# Fitting a minibinder to a SUF system NifU family protein

A loop cysteine gives this site its character, sitting just ahead of a helical valine and isoleucine on a surface that mixes hydrophobic side chains with arginines. It belongs to the target, a SUF system NifU family Fe-S cluster assembly protein from unclassified Elusimicrobiota.

Target sequence: MEGDAELQDLYREVLLDYFRSTTRKGKLDPADVRAHGINPVCGDEIEITVQRDGGKVAKLRYAGHGCVISQASAAMMGEALEGKSEADVRALVKAFKTMMLENAPVSSLPPELEALSALEGVRKFPLRVKCATLAWNTIAQGLDAAAAVKGA

The binder has 66 residues and faces the target with two helices and the loop between them.

Starting binder: DEEEREVVEIMLDAEFIGEPSEEGERIFFRMQRLWRRFRESEENREELLELIRREFEELKEIYENQ

The predicted pose of the binder on its target:
């Protein structure tokens, strides 16, 4: 069989479930962080809005259009990052990108990112990797920009 | 609805077989545009679904010939 068919079917269903989720779809107004990202290859777009509270990403929403992978990844990101401190968010973004871009083992993912193991097969497809990482790059850029403006 | 679920599944499967070639990726982008129309319009949904299915068959043929 081509790879483990039962595992691949499970990963496919995970991606479909997250794509269909609307839990964190939308835009926050007002927002402490507002970031836009675009995948210039396929034109996928995302806007991420965040409300911060006590050094945490208290609410996170994403909006835009794109392929199933980019939307599912955004949904998984929102679930993993909402409620976390900004330091934890940065660590989680780094862990995901290390798995996706540097081929770190899926087993290296922290528990908060367990669902993202469903993106393991994407790593073989450079254009789809850009889909999978779009949301994560966008939130990181947004937090960096907001930190620079606010100063402490 | 079952038609929306079918389209989403087709689009996910297409993501993994279009990229290996320029021709396949172009077909995948056409499918994405048809899917956008399918989601945004209640007119011609059955016709749009059939067009997406036909593009997916062409995409699979290209992939299998590589």
């Amino acid at each position: 069989m081509e790879g483990d068919a039962e595992l691949q079917d499970l990963y496919r269903e995970v991606l479909l479930d997250y794509f269909r989720s609307t839990t964190r779809k939308g835009k926050l107004d007002p927002a402490d962080v507002r970031a836009h990202g675009i995948n210039p290859v396929c034109g996928d777009e995302i806007e991420i809005t965040v409300q911060r509270d006590g050094g945490k990403v208290a609410k996170l929403r994403y909006a835009g259009h794109g392929c199933v992978i980019s939307q599912a990844s955004a949904a998984m990101m929102g679930e993993a990052l909402e409620g976390k401190s900004e330091a934890d968010v940065r660590a989680l973004v780094k862990a995901f990108k290390t798995m996706m871009l540097e081929n770190a083992p899926v087993s290296s993912l922290p528990p908060e990112l367990e669902a993202l193991s469903a993106l393991e097969g994407v790593r073989k497809f450079p254009l789809r990797v850009k889909c999978a990482t779009l949301a994560w790059n966008t939130i990181a850029q947004g937090l960096d920009a907001a930190a620079a403006v606010k100063g402490a | 609805d079952e038609e929306e679920r079918e389209v989403v599944e087709i689009m996910l499967d297409a993501e993994f077989i279009g990229e290996p070639s320029e021709e396949g990726e172009r077909i995948f982008f056409r499918m994405q545009r048809l899917w956008r129309r399918f989601r945004e319009s209640e007119e011609n949904r059955e016709e749009l679904l059939e067009l997406i299915r036909r593009e997916f068959e062409e995409l699979k043929e290209i992939y299998e010939n590589q």

All structures and effects here are computed rather than measured, with each outcome drawn from a comparison of predicted interfaces. Every round makes its replacements in the incumbent, the best binder so far.

## Round 1

Valine 8 to glycine in helix 1, with glutamate 19 to aspartate in the loop, leaves predicted affinity about the same. Gly8 gives up the valine's packing against target Phe19. Binder Glu19 lies along target Phe125, Pro126 and Leu127 and hydrogen-bonds to the backbone of Leu127 and Arg128, whereas the shorter aspartate finds no lasting contact.

These losses cost surprisingly little; keeping a negative charge near target Arg128 may help. The starting design remains the incumbent.

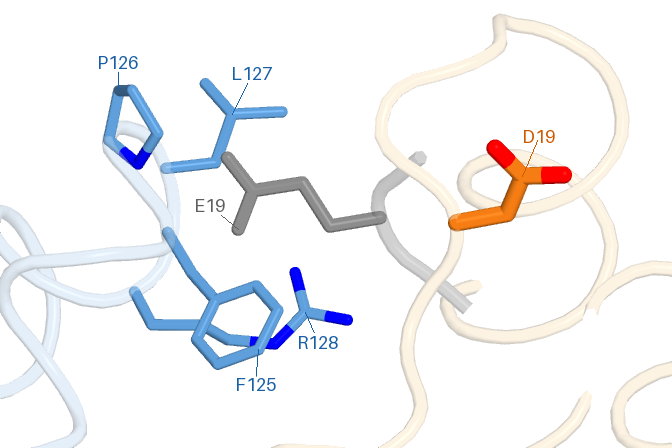
Glutamate 19 to aspartate beside target Phe125, Pro126, Leu127 and Arg128, with the old side chain gray, the new one orange and target residues blue. These views use one predicted model apiece and draw its polar contacts as dashes; some don't hold up in repeat predictions, and the text doesn't count them.

## Round 2

With glutamate 9 to glutamine in helix 1 and glutamate 19 to valine, predicted affinity decreases sharply. Binder Glu9 forms salt bridges with target Arg12 and Arg20, while neutral glutamine only grazes target Leu16. In the loop, Val19 has no stable hold on the target. Both replacements remove an acid from beside target arginines, so either could account for the loss.

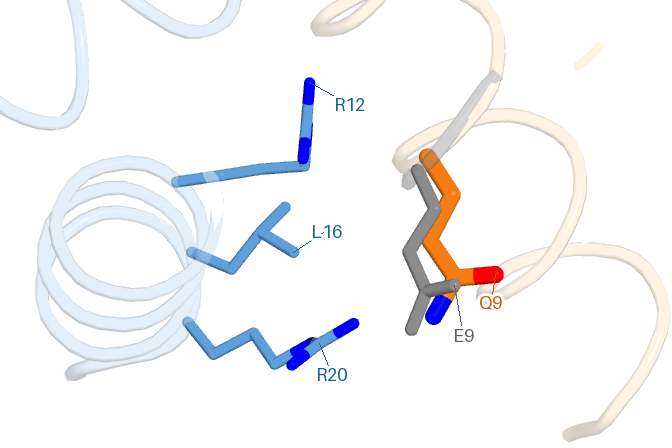
Glutamate 9 to glutamine, with target Arg12, Leu16 and Arg20.

## Round 3

Helix 1 takes glutamate 15 to arginine and phenylalanine 16 to tryptophan, and predicted affinity decreases greatly. Binder Glu15 hydrogen-bonds to the backbone of target Val68 and Ile69 and pairs with target Arg128. Arginine loses those bonds and brings a like charge up to Arg128.

Binder Phe16 rests on target Ile69, Val122 and Phe125, but the larger indole shifts to Gly121 and Val122. Repulsion and poorer fit probably both contribute.

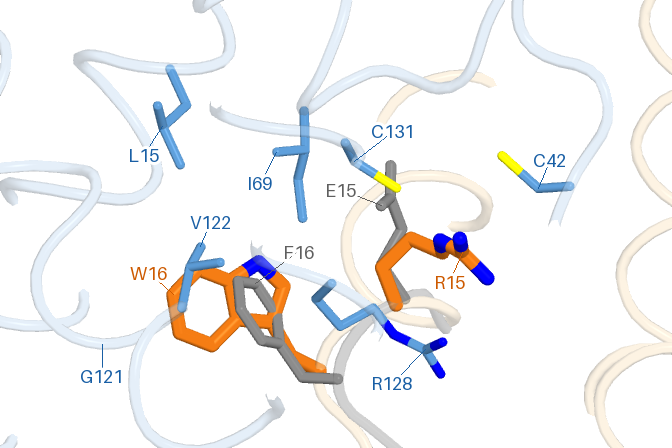
Glutamate 15 to arginine and phenylalanine 16 to tryptophan, near target Ile69, Gly121, Val122 and Arg128.

## Round 4

Glutamate 9 to aspartate, phenylalanine 16 to leucine and, in helix 2, phenylalanine 29 to tyrosine leave predicted affinity essentially unchanged. Asp9 keeps the salt bridge to target Arg12 but not Arg20. The leucine still covers target Ile69 and Phe125, and Tyr29 meets target Cys42 as its predecessor does.

New hydrogen bonds, from binder Gln32 to target Cys42 and binder Arg36 to target His65, may offset the loss of Glu15's bridge to target Arg128. Nothing is carried forward.

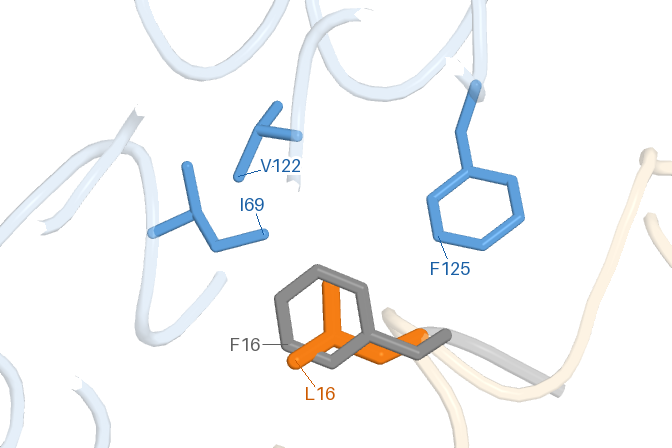
Phenylalanine 16 to leucine among target Ile69, Val122 and Phe125.

## Round 5

Combining glutamate 9 to asparagine, leucine 12 to glycine and glutamate 19 to proline brings a large decrease in predicted affinity. The binder cannot be placed reliably, so there are no new contacts to read. In the incumbent, Leu12 projects from helix 1 onto target Leu15, Leu16 and Val68. Glycine removes that side chain and may loosen the helix, just as the other replacements strip away acids.

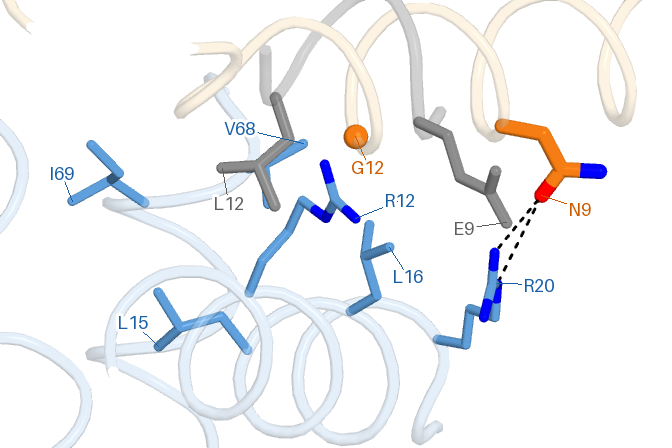
Leucine 12 to glycine and glutamate 9 to asparagine, with target Arg12, Leu15, Leu16, Arg20 and Val68.

## Round 6

Aspartate 13 to tyrosine in helix 1 comes with glutamate 19 to methionine, and predicted affinity decreases steeply. Tyr13 trades a salt bridge with target Arg12 for a hydrogen bond and packing. Met19 lies against target Leu127 and Arg128 without bonding to their backbone. The binder's Glu9 and Glu15 also lose their bridges to target Arg12 and Arg128, respectively, suggesting that packing is a poor substitute for charge here.

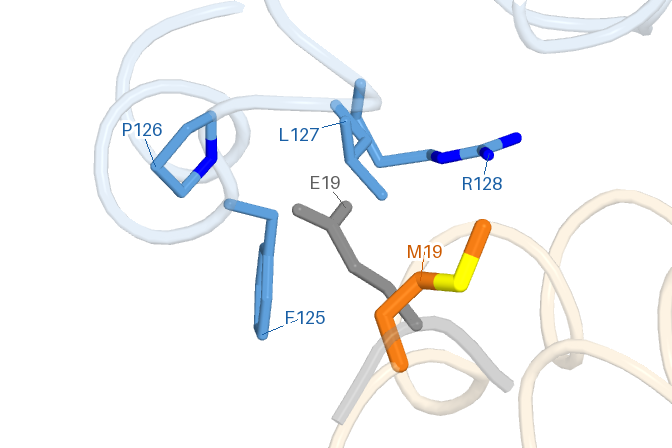
Glutamate 19 to methionine alongside target Phe125 through Arg128.

## Round 7

After glutamate 9 to tyrosine, leucine 12 to methionine and glutamine 32 to isoleucine, predicted affinity decreases by a wide margin. No trustworthy binding arrangement emerges. Gln32, in helix 2, only brushes target Asp44, Gly66 and Cys67 in the incumbent, so I suspect the loss of the acid at 9 or altered packing at 12, though the effects cannot be separated.

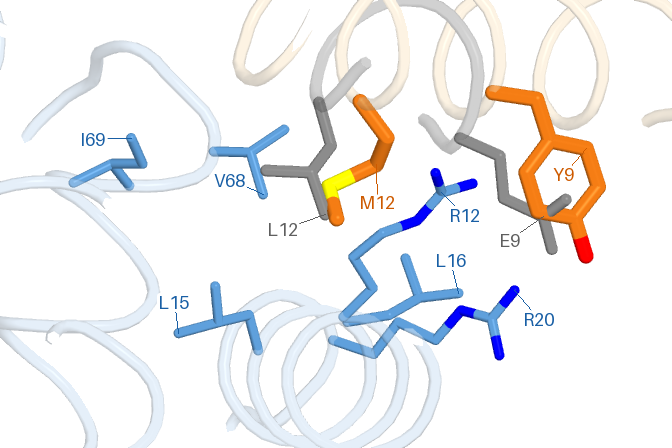
Leucine 12 to methionine and glutamate 9 to tyrosine, with target Arg12, Leu15, Leu16, Arg20 and Val68.

## Round 8

Pairing glutamate 9 to aspartate with leucine 12 to phenylalanine decreases predicted affinity. Asp9 holds only its bridge to target Arg12. The phenylalanine keeps the leucine's partners and adds packing against target Arg12, so its contacts offer no clear explanation. Since aspartate is tolerated in round 4, the rigid ring may simply fit less comfortably than leucine.

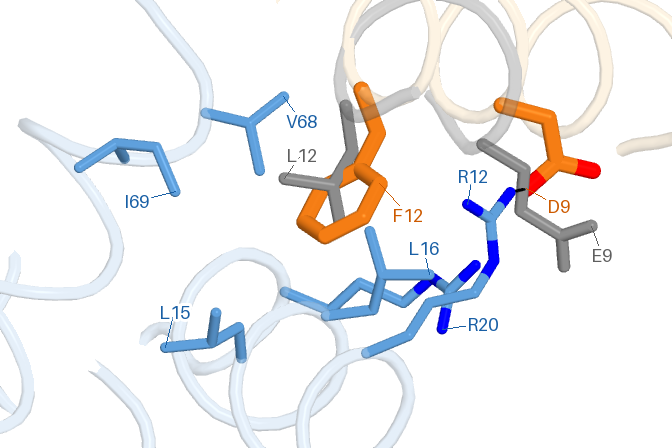
Leucine 12 to phenylalanine and glutamate 9 to aspartate, near target Arg12, Leu15, Leu16 and Val68.

## Round 9

The replacements are phenylalanine 16 to tyrosine and phenylalanine 28 to tryptophan; predicted affinity decreases. Tyr16 hydrogen-bonds to the backbone of target Ala118 but leaves Ile69 and Phe125, while Trp28 leans from helix 2 onto target Arg128. Binder Glu15 also loses its bonds to target Val68 and Ile69. The new contacts seem to come at the price of shifting helix 1.

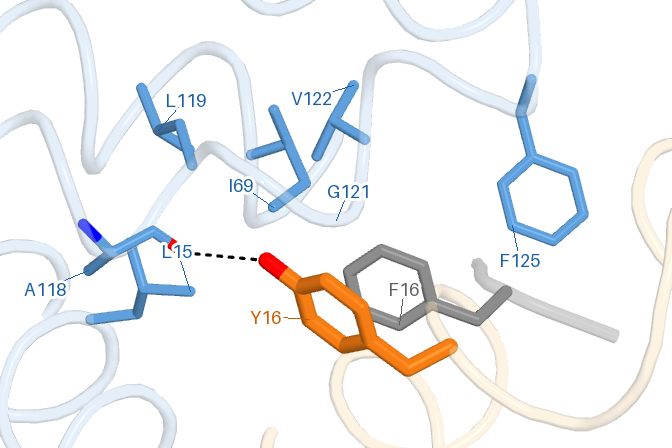
Phenylalanine 16 to tyrosine, with target Leu15, Ile69, Ala118, Val122 and Phe125.

## Round 10

With glutamate 9 to glutamine and phenylalanine 16 to valine, predicted affinity decreases. Gln9 preserves packing against target Arg12 and Leu16 but cannot form salt bridges. Val16 reaches target Phe125 and falls short of Ile69 and Val122. Lost charge and thinner hydrophobic coverage are both plausible causes.

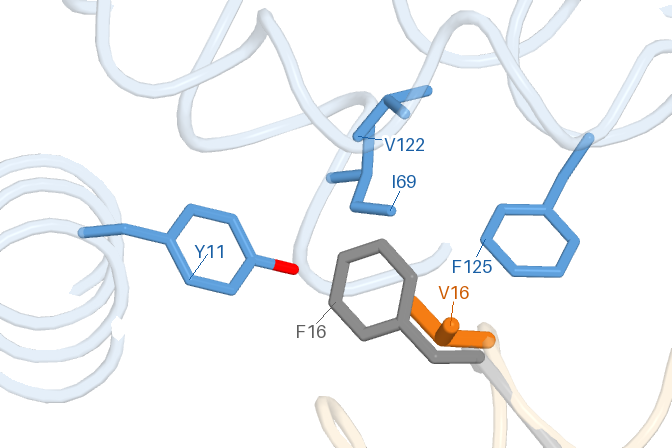
Phenylalanine 16 to valine, with target Tyr11, Ile69, Val122 and Phe125.

## Round 11

Glutamate 9 to aspartate, glycine 18 to alanine and arginine 39 to glutamine together increase predicted affinity, and this design becomes the incumbent. Asp9 retains the bridge to target Arg12, while positions 18 and 39 make no persistent target contact before or after.

The contacts therefore do not explain the gain. Alanine may steady the end of helix 1, and removing a positive charge from helix 2 may suit an arginine-rich site.

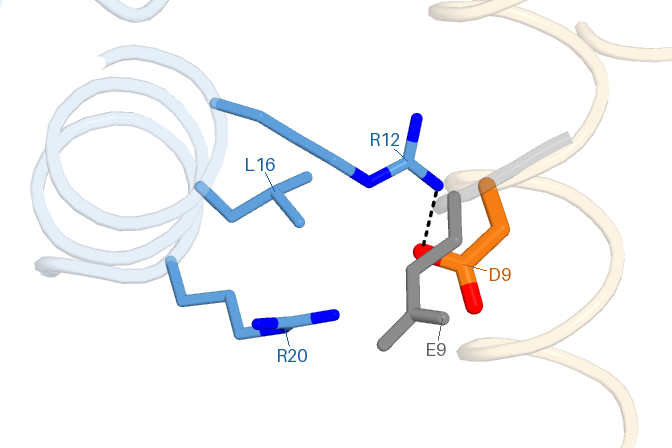
Glutamate 9 to aspartate beside target Arg12, Leu16 and Arg20.

## Round 12

Arginine 5 to tryptophan, early in helix 1, and glutamate 19 to tyrosine produce a marked decrease in predicted affinity. Trp5 replaces a like-charge approach to target Arg20 with packing, which looks harmless. Tyr19 covers target Phe125, Pro126 and Leu127 but gives up the negative charge and the hydrogen bond to Leu127's backbone, making it the likelier cause.

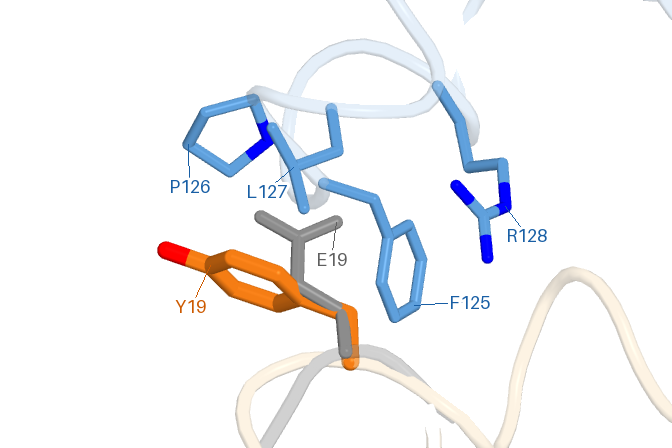
Glutamate 19 to tyrosine, with target Phe125, Pro126, Leu127 and Arg128.

## Round 13

With glutamate 15 to serine and, in helix 2, tryptophan 35 to leucine, predicted affinity increases. Ser15 loses the bonds to target Val68 and Ile69, but its backbone still bonds to target Arg128. Leu35 keeps target Phe19 and Cys67 and releases Val68.

Elsewhere, salt bridges form from binder Glu4 to target Arg20 and from binder Arg5 to target Glu13. Smaller side chains may let the helices settle differently. Both replacements join the incumbent.

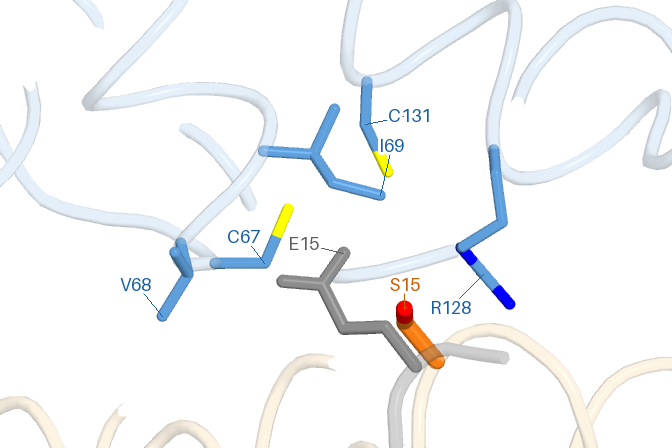
Glutamate 15 to serine near target Cys67, Val68, Ile69 and Arg128.

## Round 14

Phenylalanine 16 to tyrosine returns, now with glutamine 39 to phenylalanine, and predicted affinity decreases strongly. Tyr16 again loses target Ile69, as though its hydroxyl sits poorly in this nonpolar patch. In the incumbent, Gln39 now rests on target Phe19 and hydrogen-bonds to target Gln71; phenylalanine keeps the packing but cannot make that bond.

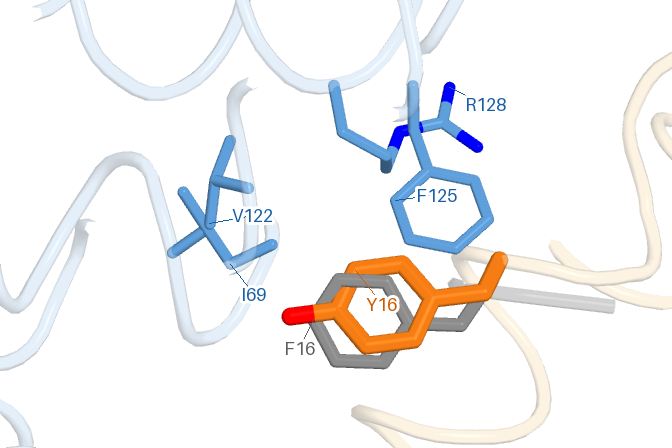
Phenylalanine 16 to tyrosine among target Ile69, Val122, Phe125 and Arg128.

## Round 15

Aspartate 1 to tyrosine at the amino terminus, with glutamate 19 to valine, decreases predicted affinity severely. Tyr1 gains packing against target Arg20. Val19, however, merely skims target Leu127, losing the glutamate's bond to that backbone and its packing against Phe125 and Pro126. As in earlier rounds, an uncharged residue at binder position 19 accompanies a large loss.

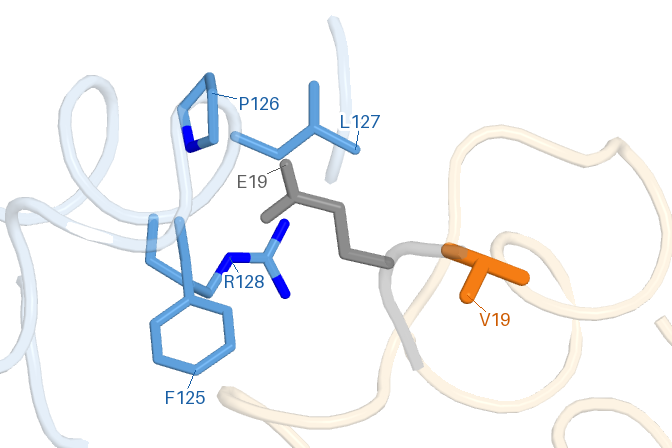
Glutamate 19 to valine beside target Phe125 through Arg128.

## Round 16

Valine 8 to glycine and glutamine 32 to lysine increase predicted affinity, and both are kept. Lys32 preserves the glutamine's hydrogen bond to the backbone of target Cys42 and its packing against Cys67. It loses the hydrogen bond to Cys67 but adds a salt bridge with target Asp44.

Gly8 largely vacates target Leu16, Phe19 and Val68, while binder Leu12 gains target Leu16 and Ile69. The new charge pair is an attractive explanation, but the repacking could matter too.

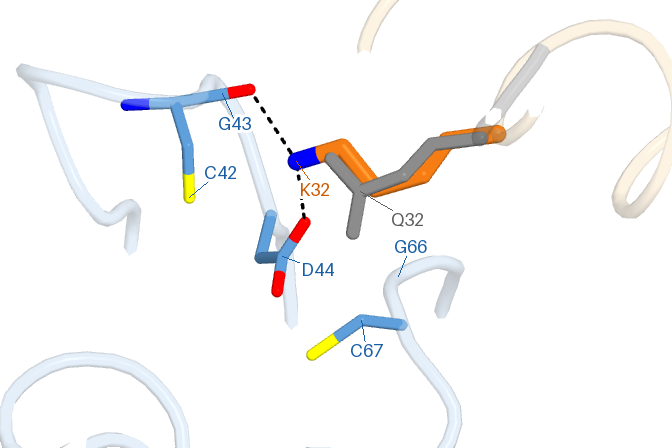
Glutamine 32 to lysine, with target Cys42, Gly43, Asp44, Gly66 and Cys67.

## What this target wants

The round 16 design is the best overall, with predicted affinity far above the start. It carries Gly8, Asp9, Ser15, Ala18, Lys32, Leu35 and Gln39.

Final binder: DEEEREVGDIMLDASFIAEPSEEGERIFFRMKRLLRRFQESEENREELLELIRREFEELKEIYENQ

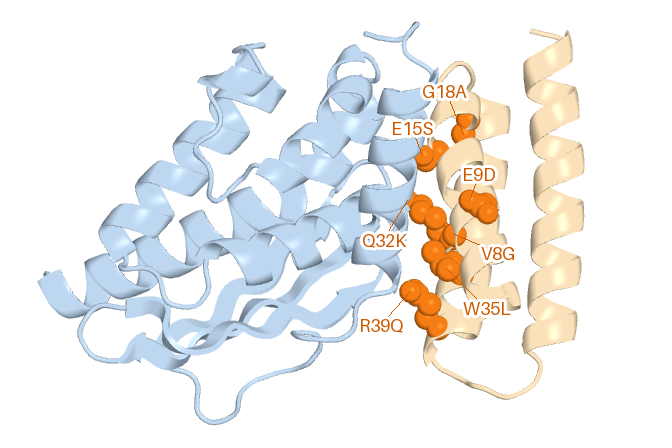
The final complex, with the target pale blue, the binder pale orange and side chains that differ from the start as orange spheres.

Because replacements always come in groups, preferences at single positions are inferences. The predictions favor a hydrophobic center on helix 1: leucine at 12 against target Leu15, Leu16, Val68 and Ile69, and phenylalanine at 16 against target Ile69, Val122 and Phe125, where leucine also seems tolerated. Around it they favor acids, with positions 9 and 13 facing target Arg12, and 19 and 25 near target Leu127 and Arg128.

On helix 2, the favored design has lysine at 32 for target Asp44, leucine at 35 for target Phe19 and glutamine at 39 for target Gln71. Small residues suit binder positions 8 and 15 in this setting, even though they give up contacts.

The predictions argue against removing the negative charge at binder positions 9 or 19, placing arginine at 15 beside target Arg128, replacing the leucine at 12, or putting tyrosine, tryptophan or valine at 16.